User: A tryptophan at the very tip of the chain marks this site on an LptE family protein from unclassified Flavobacteriales. The binder is a nanobody, and both chains are numbered sequentially.

Target: MKKFLYIPLILILSSCGFYTFSGASINADIKNIKIGYFINEAENFKANLDRDITQKLTDFIIEQTDLSVNSNNYEIEINGKIISYDISPISISSNDFANQNRLSISVNVDFKNYINEKENYNQNFTRYVDYKSDQNLEEIESELTDQILEEICVDIFNKTFVNW

Starting nanobody: EVQLVESGGGLVQPGGSLRLSCAASGSDERFQIFAWYRQAPGKGRELVAGILQDGNTHYADSVKGRFTISRDNAKNTLYLQMNSLRPEDTAVYYCAFQDFSFGRKGGTVYWGQGTLVTVSS

The two are predicted to dock like this:
Amino acid sequence: MKKFLYIPLILILSSCGFYTFSGASINADIKNIKIGYFINEAENFKANLDRDITQKLTDFIIEQTDLSVNSNNYEIEINGKIISYDISPISISSNDFANQNRLSISVNVDFKNYINEKENYNQNFTRYVDYKSDQNLEEIESELTDQILEEICVDIFNKTFVNW
Amino acid sequence: EVQLVESGGGLVQPGGSLRLSCAASGSDERFQIFAWYRQAPGKGRELVAGILQDGNTHYADSVKGRFTISRDNAKNTLYLQMNSLRPEDTAVYYCAFQDFSFGRKGGTVYWGQGTLVTVSS
Repeated sequence: MKKFLYIPLILILSSCGFYTFSGASINADIKNIKIGYFINEAENFKANLDRDITQKLTDFIIEQTDLSVNSNNYEIEINGKIISYDISPISISSNDFANQNRLSISVNVDFKNYINEKENYNQNFTRYVDYKSDQNLEEIESELTDQILEEICVDIFNKTFVNW
Repeated sequence: EVQLVESGGGLVQPGGSLRLSCAASGSDERFQIFAWYRQAPGKGRELVAGILQDGNTHYADSVKGRFTISRDNAKNTLYLQMNSLRPEDTAVYYCAFQDFSFGRKGGTVYWGQGTLVTVSS
């Protein structure tokens, strides 16, 4: 019963056009975005990371905004590079763990807003996942990298488009 | 299910201070945007302060320098420290969390039940 009482309140707020963070942050003069293909500069290398992050970011932006992707006419531009793909053992001092590994991916993103240069940034984004060392990485790597890249894309989106 | 519970509201005199808390339960790793909103009687809900997962903050002009938003990831709790309170700060204060997920347009916004702050002599 209490859950149903909140639904009408939320609908009333929605009808006032009260979509505060992402929808309100995109300047009406910004209609097109250029998304550069991510350059893979990591020493350790998983095939297709560059394609995968480029596609995931593009798909996410198209899904979450009304922007059009246009390399020839744009008000804002994202260029990125994969700067590390690292698998490291994690030191374990607890009886609760066997050894674990950490898969970490870092990217650098250069964002330009040609309408409002105050919003320009260059920033690194890093996410990781821990997995047991006795797991076969070849069997789980695609799932782990998929998760990490999604988290990175959400971080990039929030940094880029959440302008209060 | 995500649930947000605000606390810390009450009656305070002008110039006083209050600290609001918002405890979140459920999947916390989905949330990237954290905010406090307020709604005065007969008015619409307005943004008071926001904080991103990377710690970047934003404040409404009416509260800059008086209010501080913060979060404690270990406790999964959002805070609003309100200093130098004025009668015009009287409102119901709501915490809000937003996540964006692949396969769903518009992101999901979760709201708390609200906590009343009254600033009156």

Expert: That is the target's Trp164. Every structure and outcome here is computed, with no measured affinity behind it. Mutated residues are always the nanobody's, and those they touch are the target's.

User: Gly50 in CDR2 grazes Trp164, while Phe100 in CDR3 packs against Ser22, Phe60, Gln64 and Phe157. What do G50S and F100Y do?

Expert: They are predicted to diminish binding. No reliable complex emerges, so either could be responsible.

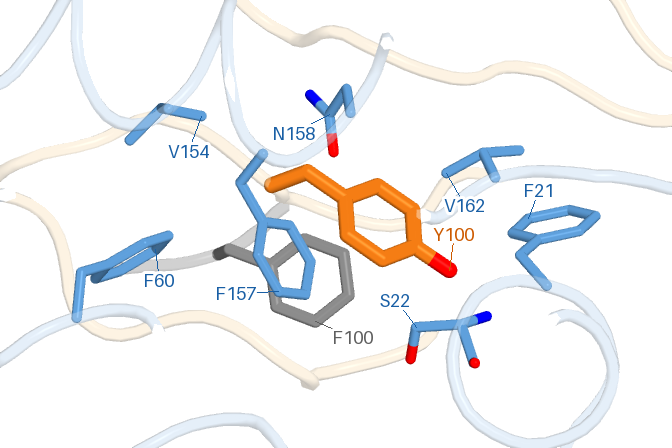
F100Y overlaid on the earlier pose near Phe60 and Phe157, with the old side chain gray, the new one orange and target residues blue. Here and below, any dashes link polar atoms that lie close in one sampled model; the discussion ignores those that don't recur across predictions.

User: Ala35 in CDR1 rests on Phe21, and Gly103 in CDR3 makes a backbone hydrogen bond to Glu63. What about A35I with G103N?

Expert: Predicted affinity decreases, and the pose is uncertain. Isoleucine may crowd Phe21, or the loop may need glycine's flexibility.

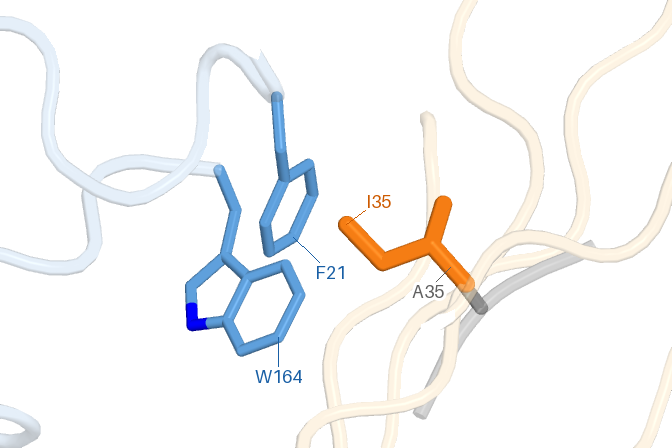
A35I near Phe21 and Trp164.

User: Suppose F100Y comes with Q32H and N56S. Gln32 touches Val154 and Asn158; Asn56 has no stable partner.

Expert: This design is predicted to bind much more tightly and becomes the baseline. Tyr100 packs against Phe60, while His32 and Ser56 make no lasting contact. The nanobody's Arg30 gains a salt bridge to Glu150, which may help, though its Asp54 now lies near the similarly charged Asp155.

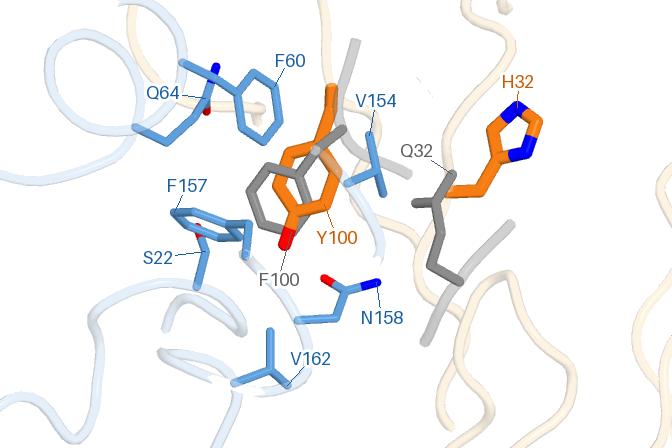
F100Y and Q32H with Phe60, Val154 and Asn158.

User: Besides Asp54 facing Asp155, Gln98 packs on Phe21 and hydrogen-bonds to its backbone, and Ser101's backbone bonds to Gln64. How do D54N, Q98L and S101Y fare?

Expert: Predicted affinity decreases sharply, with no dependable pose. Leucine cannot make glutamine's side-chain hydrogen bonds and tyrosine adds bulk, but the cause is unresolved.

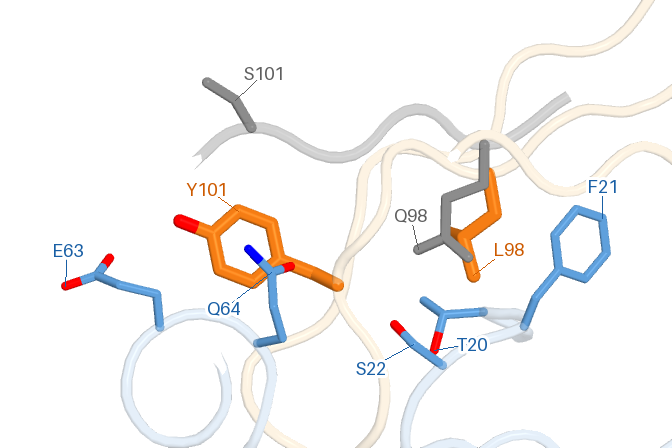
S101Y and Q98L overlaid on the earlier pose near Phe21 and Gln64.

User: What of R30Y and A35L, at the Glu150 salt bridge and the Phe21 contact?

Expert: They are predicted to diminish binding greatly, and the model cannot place the nanobody convincingly. Tyrosine lacks arginine's charge, and position 35 may again have too little room.

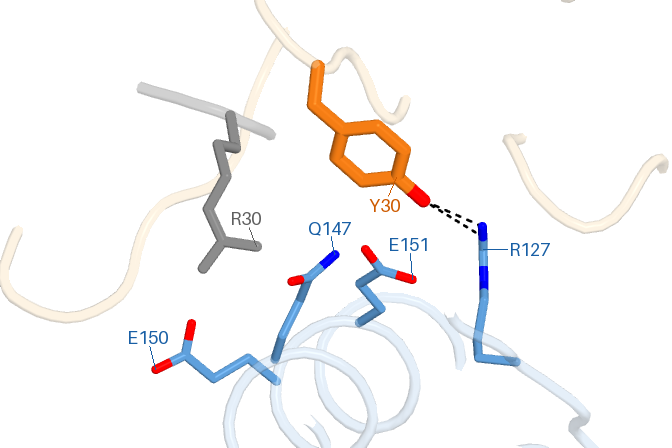
R30Y near Glu150 and Glu151.

User: In CDR2, Gly50 and Ile51 brush Trp164, and Leu52 packs against it. And G50Y, I51L and L52R?

Expert: The design is predicted to bind far more weakly, without a trustworthy pose. Added bulk and charge plausibly spoil the tryptophan's nonpolar resting place.

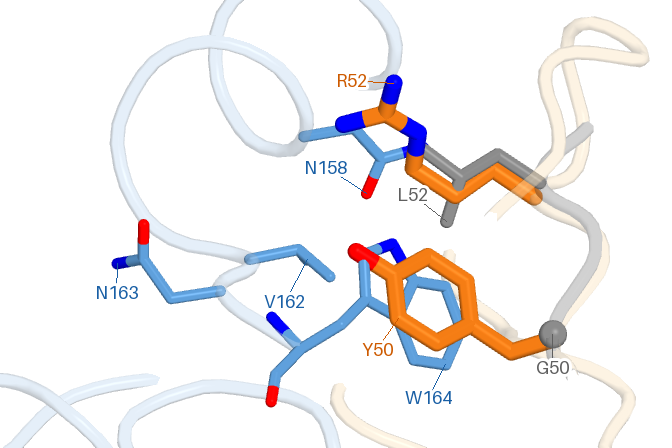
L52R and G50Y overlaid on the earlier pose near Val162 and Trp164.

User: Ile33 touches Phe21 and Trp164, Gly50 borders Trp164, and Tyr100 meets Phe60. What happens with I33L, G50M and Y100I?

Expert: Predicted affinity decreases steeply, and no clear complex forms. All three stay nonpolar, suggesting that shape matters as well as hydrophobicity.

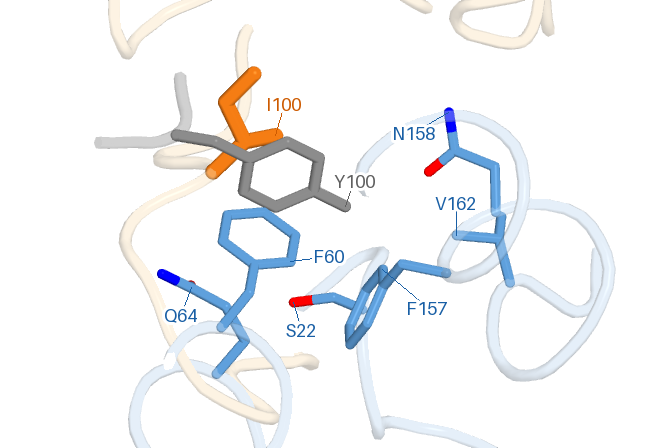
Y100I overlaid on the earlier pose near Phe60 and Phe157.

User: Consider D54N, A96L and F102H. Asp54 faces Asp155, Ala96 touches Phe21, and Phe102 lies across Phe60, Glu150, Cys153 and Val154.

Expert: These are predicted to diminish binding substantially, leaving the pose undetermined. Crowding at Phe21 or a more polar ring at 102 could outweigh any relief of charge repulsion.

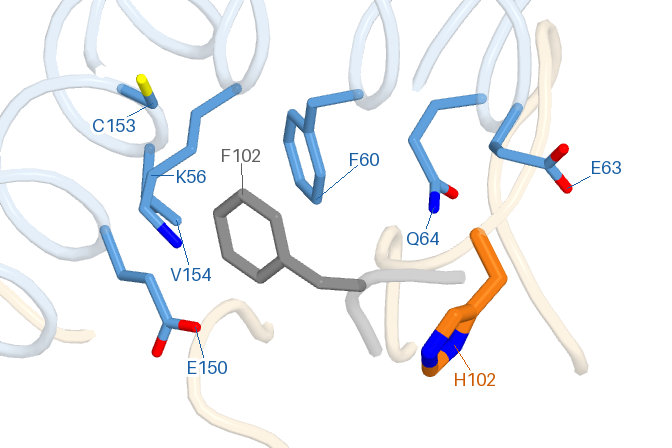
F102H overlaid on the earlier pose near Phe60, Cys153 and Val154.

User: How about R30A, I33V and F102G, where the old residues reach Glu150, Phe21 and Trp164, and the Phe60 patch, respectively?

Expert: Predicted affinity decreases greatly, with no credible placement. Trimming all three probably removes too much contact surface, along with a salt bridge.

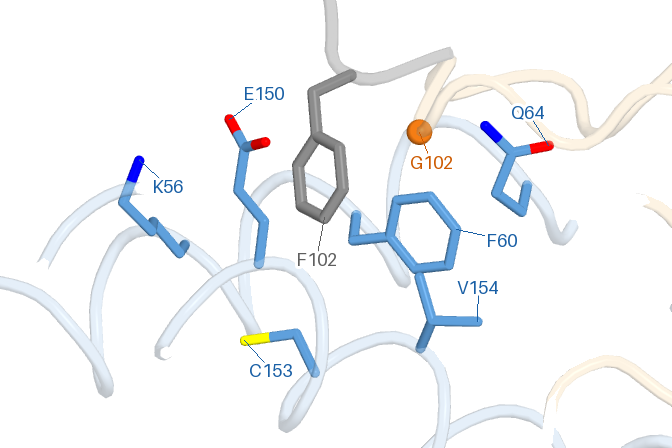
F102G overlaid on the earlier pose near Phe60 and Cys153.

User: Asp54 still faces Asp155, Ser56 is unpaired, and Gln98 holds Phe21. What do D54I, S56D and Q98I give?

Expert: They are predicted to boost binding, and all carry forward into the baseline. Ile54 packs against Phe125, Asp155 and Lys159, Asp56 forms a salt bridge with Lys159, and Ile98 keeps the packing on Phe21. The pose shifts, moving the nanobody's Arg30 from Glu150 to Glu151, near the like-charged Arg127. Moving the negative charge from beside an acid to beside a lysine likely helps, though no mutation is isolated.

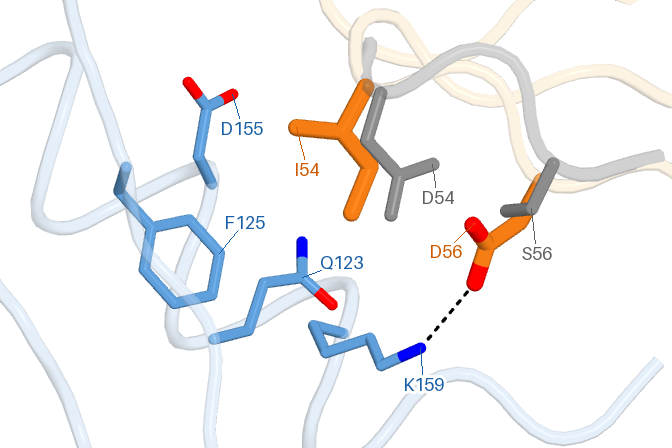
D54I and S56D near Phe125, Asp155 and Lys159, with the old binder overlaid on the new pose.

User: Take I54L, I98Y and R104P. Ile54 and Ile98 pack as just described, and Arg104's backbone hydrogen-bonds to Glu63 and Gln64.

Expert: This design is predicted to bind much more weakly. Leu54 loses Lys159, Tyr98 still meets Phe21, and Pro104 only skims its partners. The nanobody's Arg30 also leaves Glu151. Proline has no backbone NH to donate, making it a likely contributor.

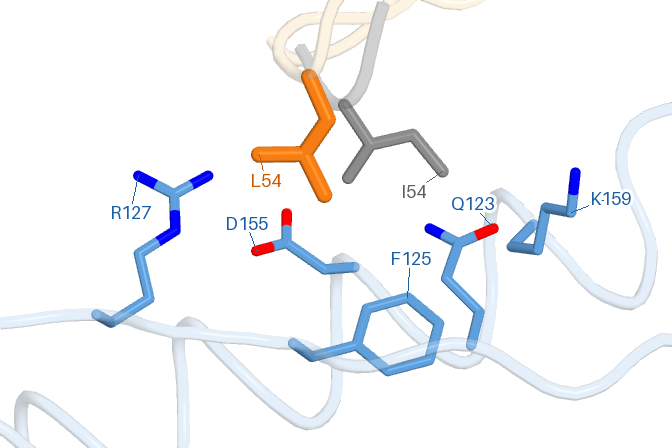
I54L with Phe125, Asp155 and Lys159.

User: Leu52 touches Asn158 and Trp164, Asp56 pairs with Lys159, and Phe102 contacts Lys56, Phe60 and Glu150. What follows from L52M, D56E and F102D?

Expert: Predicted affinity decreases. In a shifted pose, Met52 additionally reaches Lys159 and Val162, and Glu56 keeps the salt bridge. But Asp102 finds no stable partner, and the nanobody's Gly103 lets go of Glu63. Swapping a ring for an acid near Glu150 probably costs more than methionine adds.

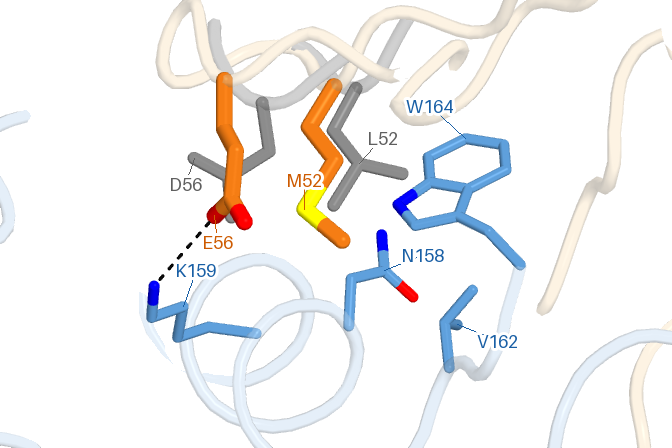
L52M and D56E with Lys159, Val162 and Trp164.

User: Gly50 skims Trp164, and Gly107 in CDR3 has no regular contact. What about G50Y with G107W?

Expert: The pair is predicted to diminish binding markedly, and no firm pose results. Large rings may not fit where these glycines sit.

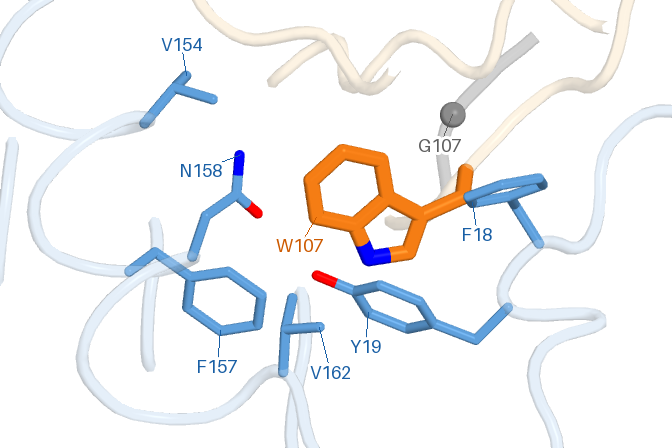
G107W overlaid on the earlier pose near Phe18 and Tyr19.

User: And I33L, G50T and G103Q? Ile33 touches Phe21, Asn158 and Trp164, Gly50 borders Trp164, and Gly103 bonds to Glu63.

Expert: Predicted affinity decreases heavily, and the complex is poorly defined. Each position has appeared in other weakened designs, hinting at tight shape requirements without singling one out.

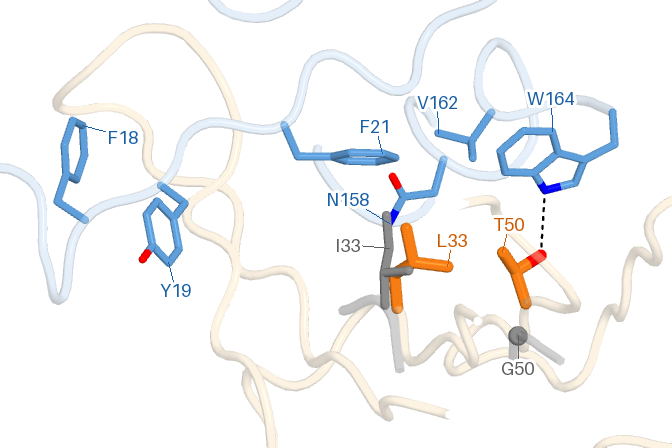
I33L and G50T near Phe21 and Trp164.

User: Arg30 pairs with Glu151 and bonds to Tyr128's backbone, Phe102 meets Lys56, Phe60 and Glu150, and Gly106's backbone bonds to Gln64. How do R30V, F102L and G106F do?

Expert: The design is predicted to bind far more weakly. Val30 just brushes Arg127 and Glu151, Leu102 retains only Phe60, and Phe106 grazes Ser22. The CDR3 backbone bonds to Glu63 also vanish, so both loops seem to lose their grip.

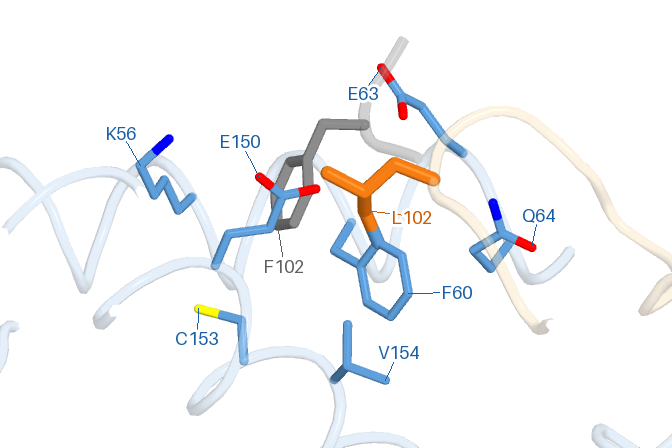
F102L with Lys56, Phe60 and Glu150.

User: Gln53 packs on Arg127, Ile98 on Phe21, and Tyr100 on Phe60 and Val154. What of Q53N, I98L and Y100F?

Expert: Predicted affinity is essentially unchanged, so the baseline stands. Asn53 lightly touches Arg127 and Asp155, Leu98 grazes Gly23, and Phe100 keeps Phe60. The thinner contacts don't explain the tie, but the tyrosine's hydroxyl appears dispensable.

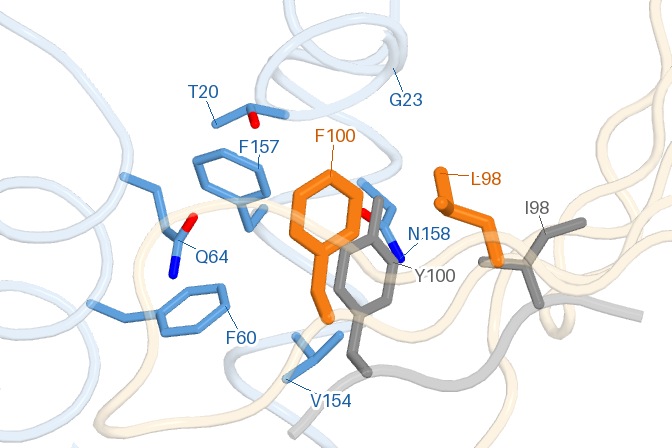
Y100F and I98L near Gly23, Phe60 and Val154.

User: In CDR3, Asp99 has no consistent partner and Val109 brushes Phe18. What do D99R and V109E do?

Expert: They are predicted to boost binding greatly, and both join the baseline. Glu109 packs against Thr20 and Phe21, while Arg99 has no settled target contact. The nanobody's His32 gains a hydrogen bond to Glu151, and its Tyr100 reaches Asn158. The new charges might stabilize the loop's shape, though the contacts don't establish that.

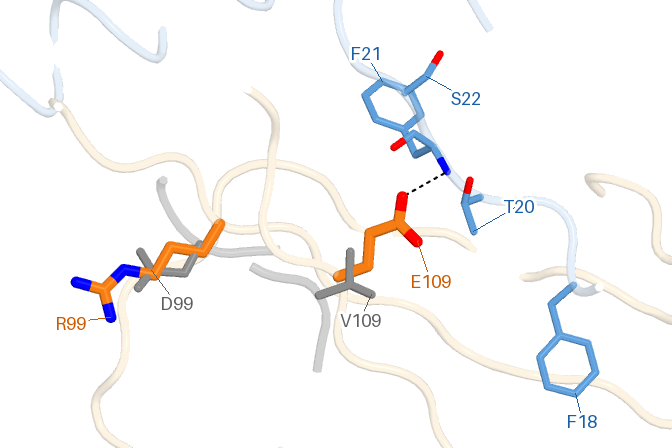
V109E and D99R near Phe18, Thr20 and Phe21.

User: Which design is best overall?

Expert: That last one, carrying Q32H, D54I, N56D, Q98I, D99R, F100Y and V109E relative to the start. It is predicted to bind much more tightly than the starting nanobody, with a confidently modelled interface.

Final nanobody: EVQLVESGGGLVQPGGSLRLSCAASGSDERFHIFAWYRQAPGKGRELVAGILQIGDTHYADSVKGRFTISRDNAKNTLYLQMNSLRPEDTAVYYCAFIRYSFGRKGGTEYWGQGTLVTVSS

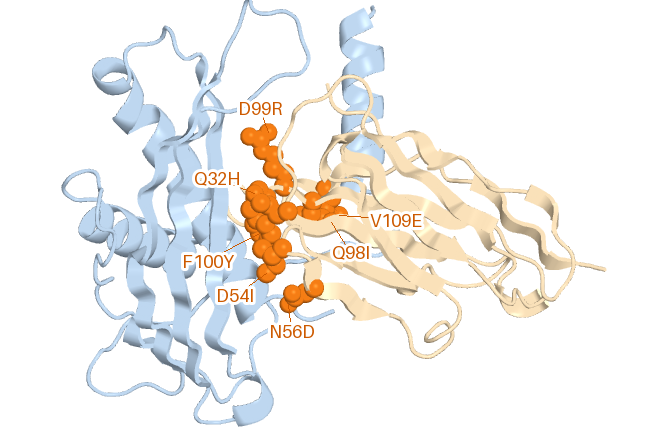
The whole final complex, target pale blue and nanobody pale orange, with side chains that differ from the start as orange spheres.

User: What does this target want from a binder?

Expert: The predictions favor close, mostly nonpolar packing around the target's Phe21 and Trp164, supplied by the nanobody's Ile33, Leu47, Leu52, His58 and Ile98, with Ala35 and Gly50 kept small. Against the target's Phe60, they favor tyrosine or phenylalanine at 100 and phenylalanine at 102. The backbone of the nanobody's Gly103, Arg104 and Gly106 should stay free to hydrogen-bond with the target's Glu63 and Gln64.

Elsewhere, they favor the nanobody's Arg30 and His32 toward Glu151, isoleucine at 54 against Phe125, an acid at 56 facing Lys159, and Arg99 together with Glu109.

They disfavor bulk at nanobody positions 35 and 50, acids at 54 or 102, proline at 104, and replacing Arg30, Ile33 or the CDR3 glycines. Since the mutations always come in groups, each preference remains an inference.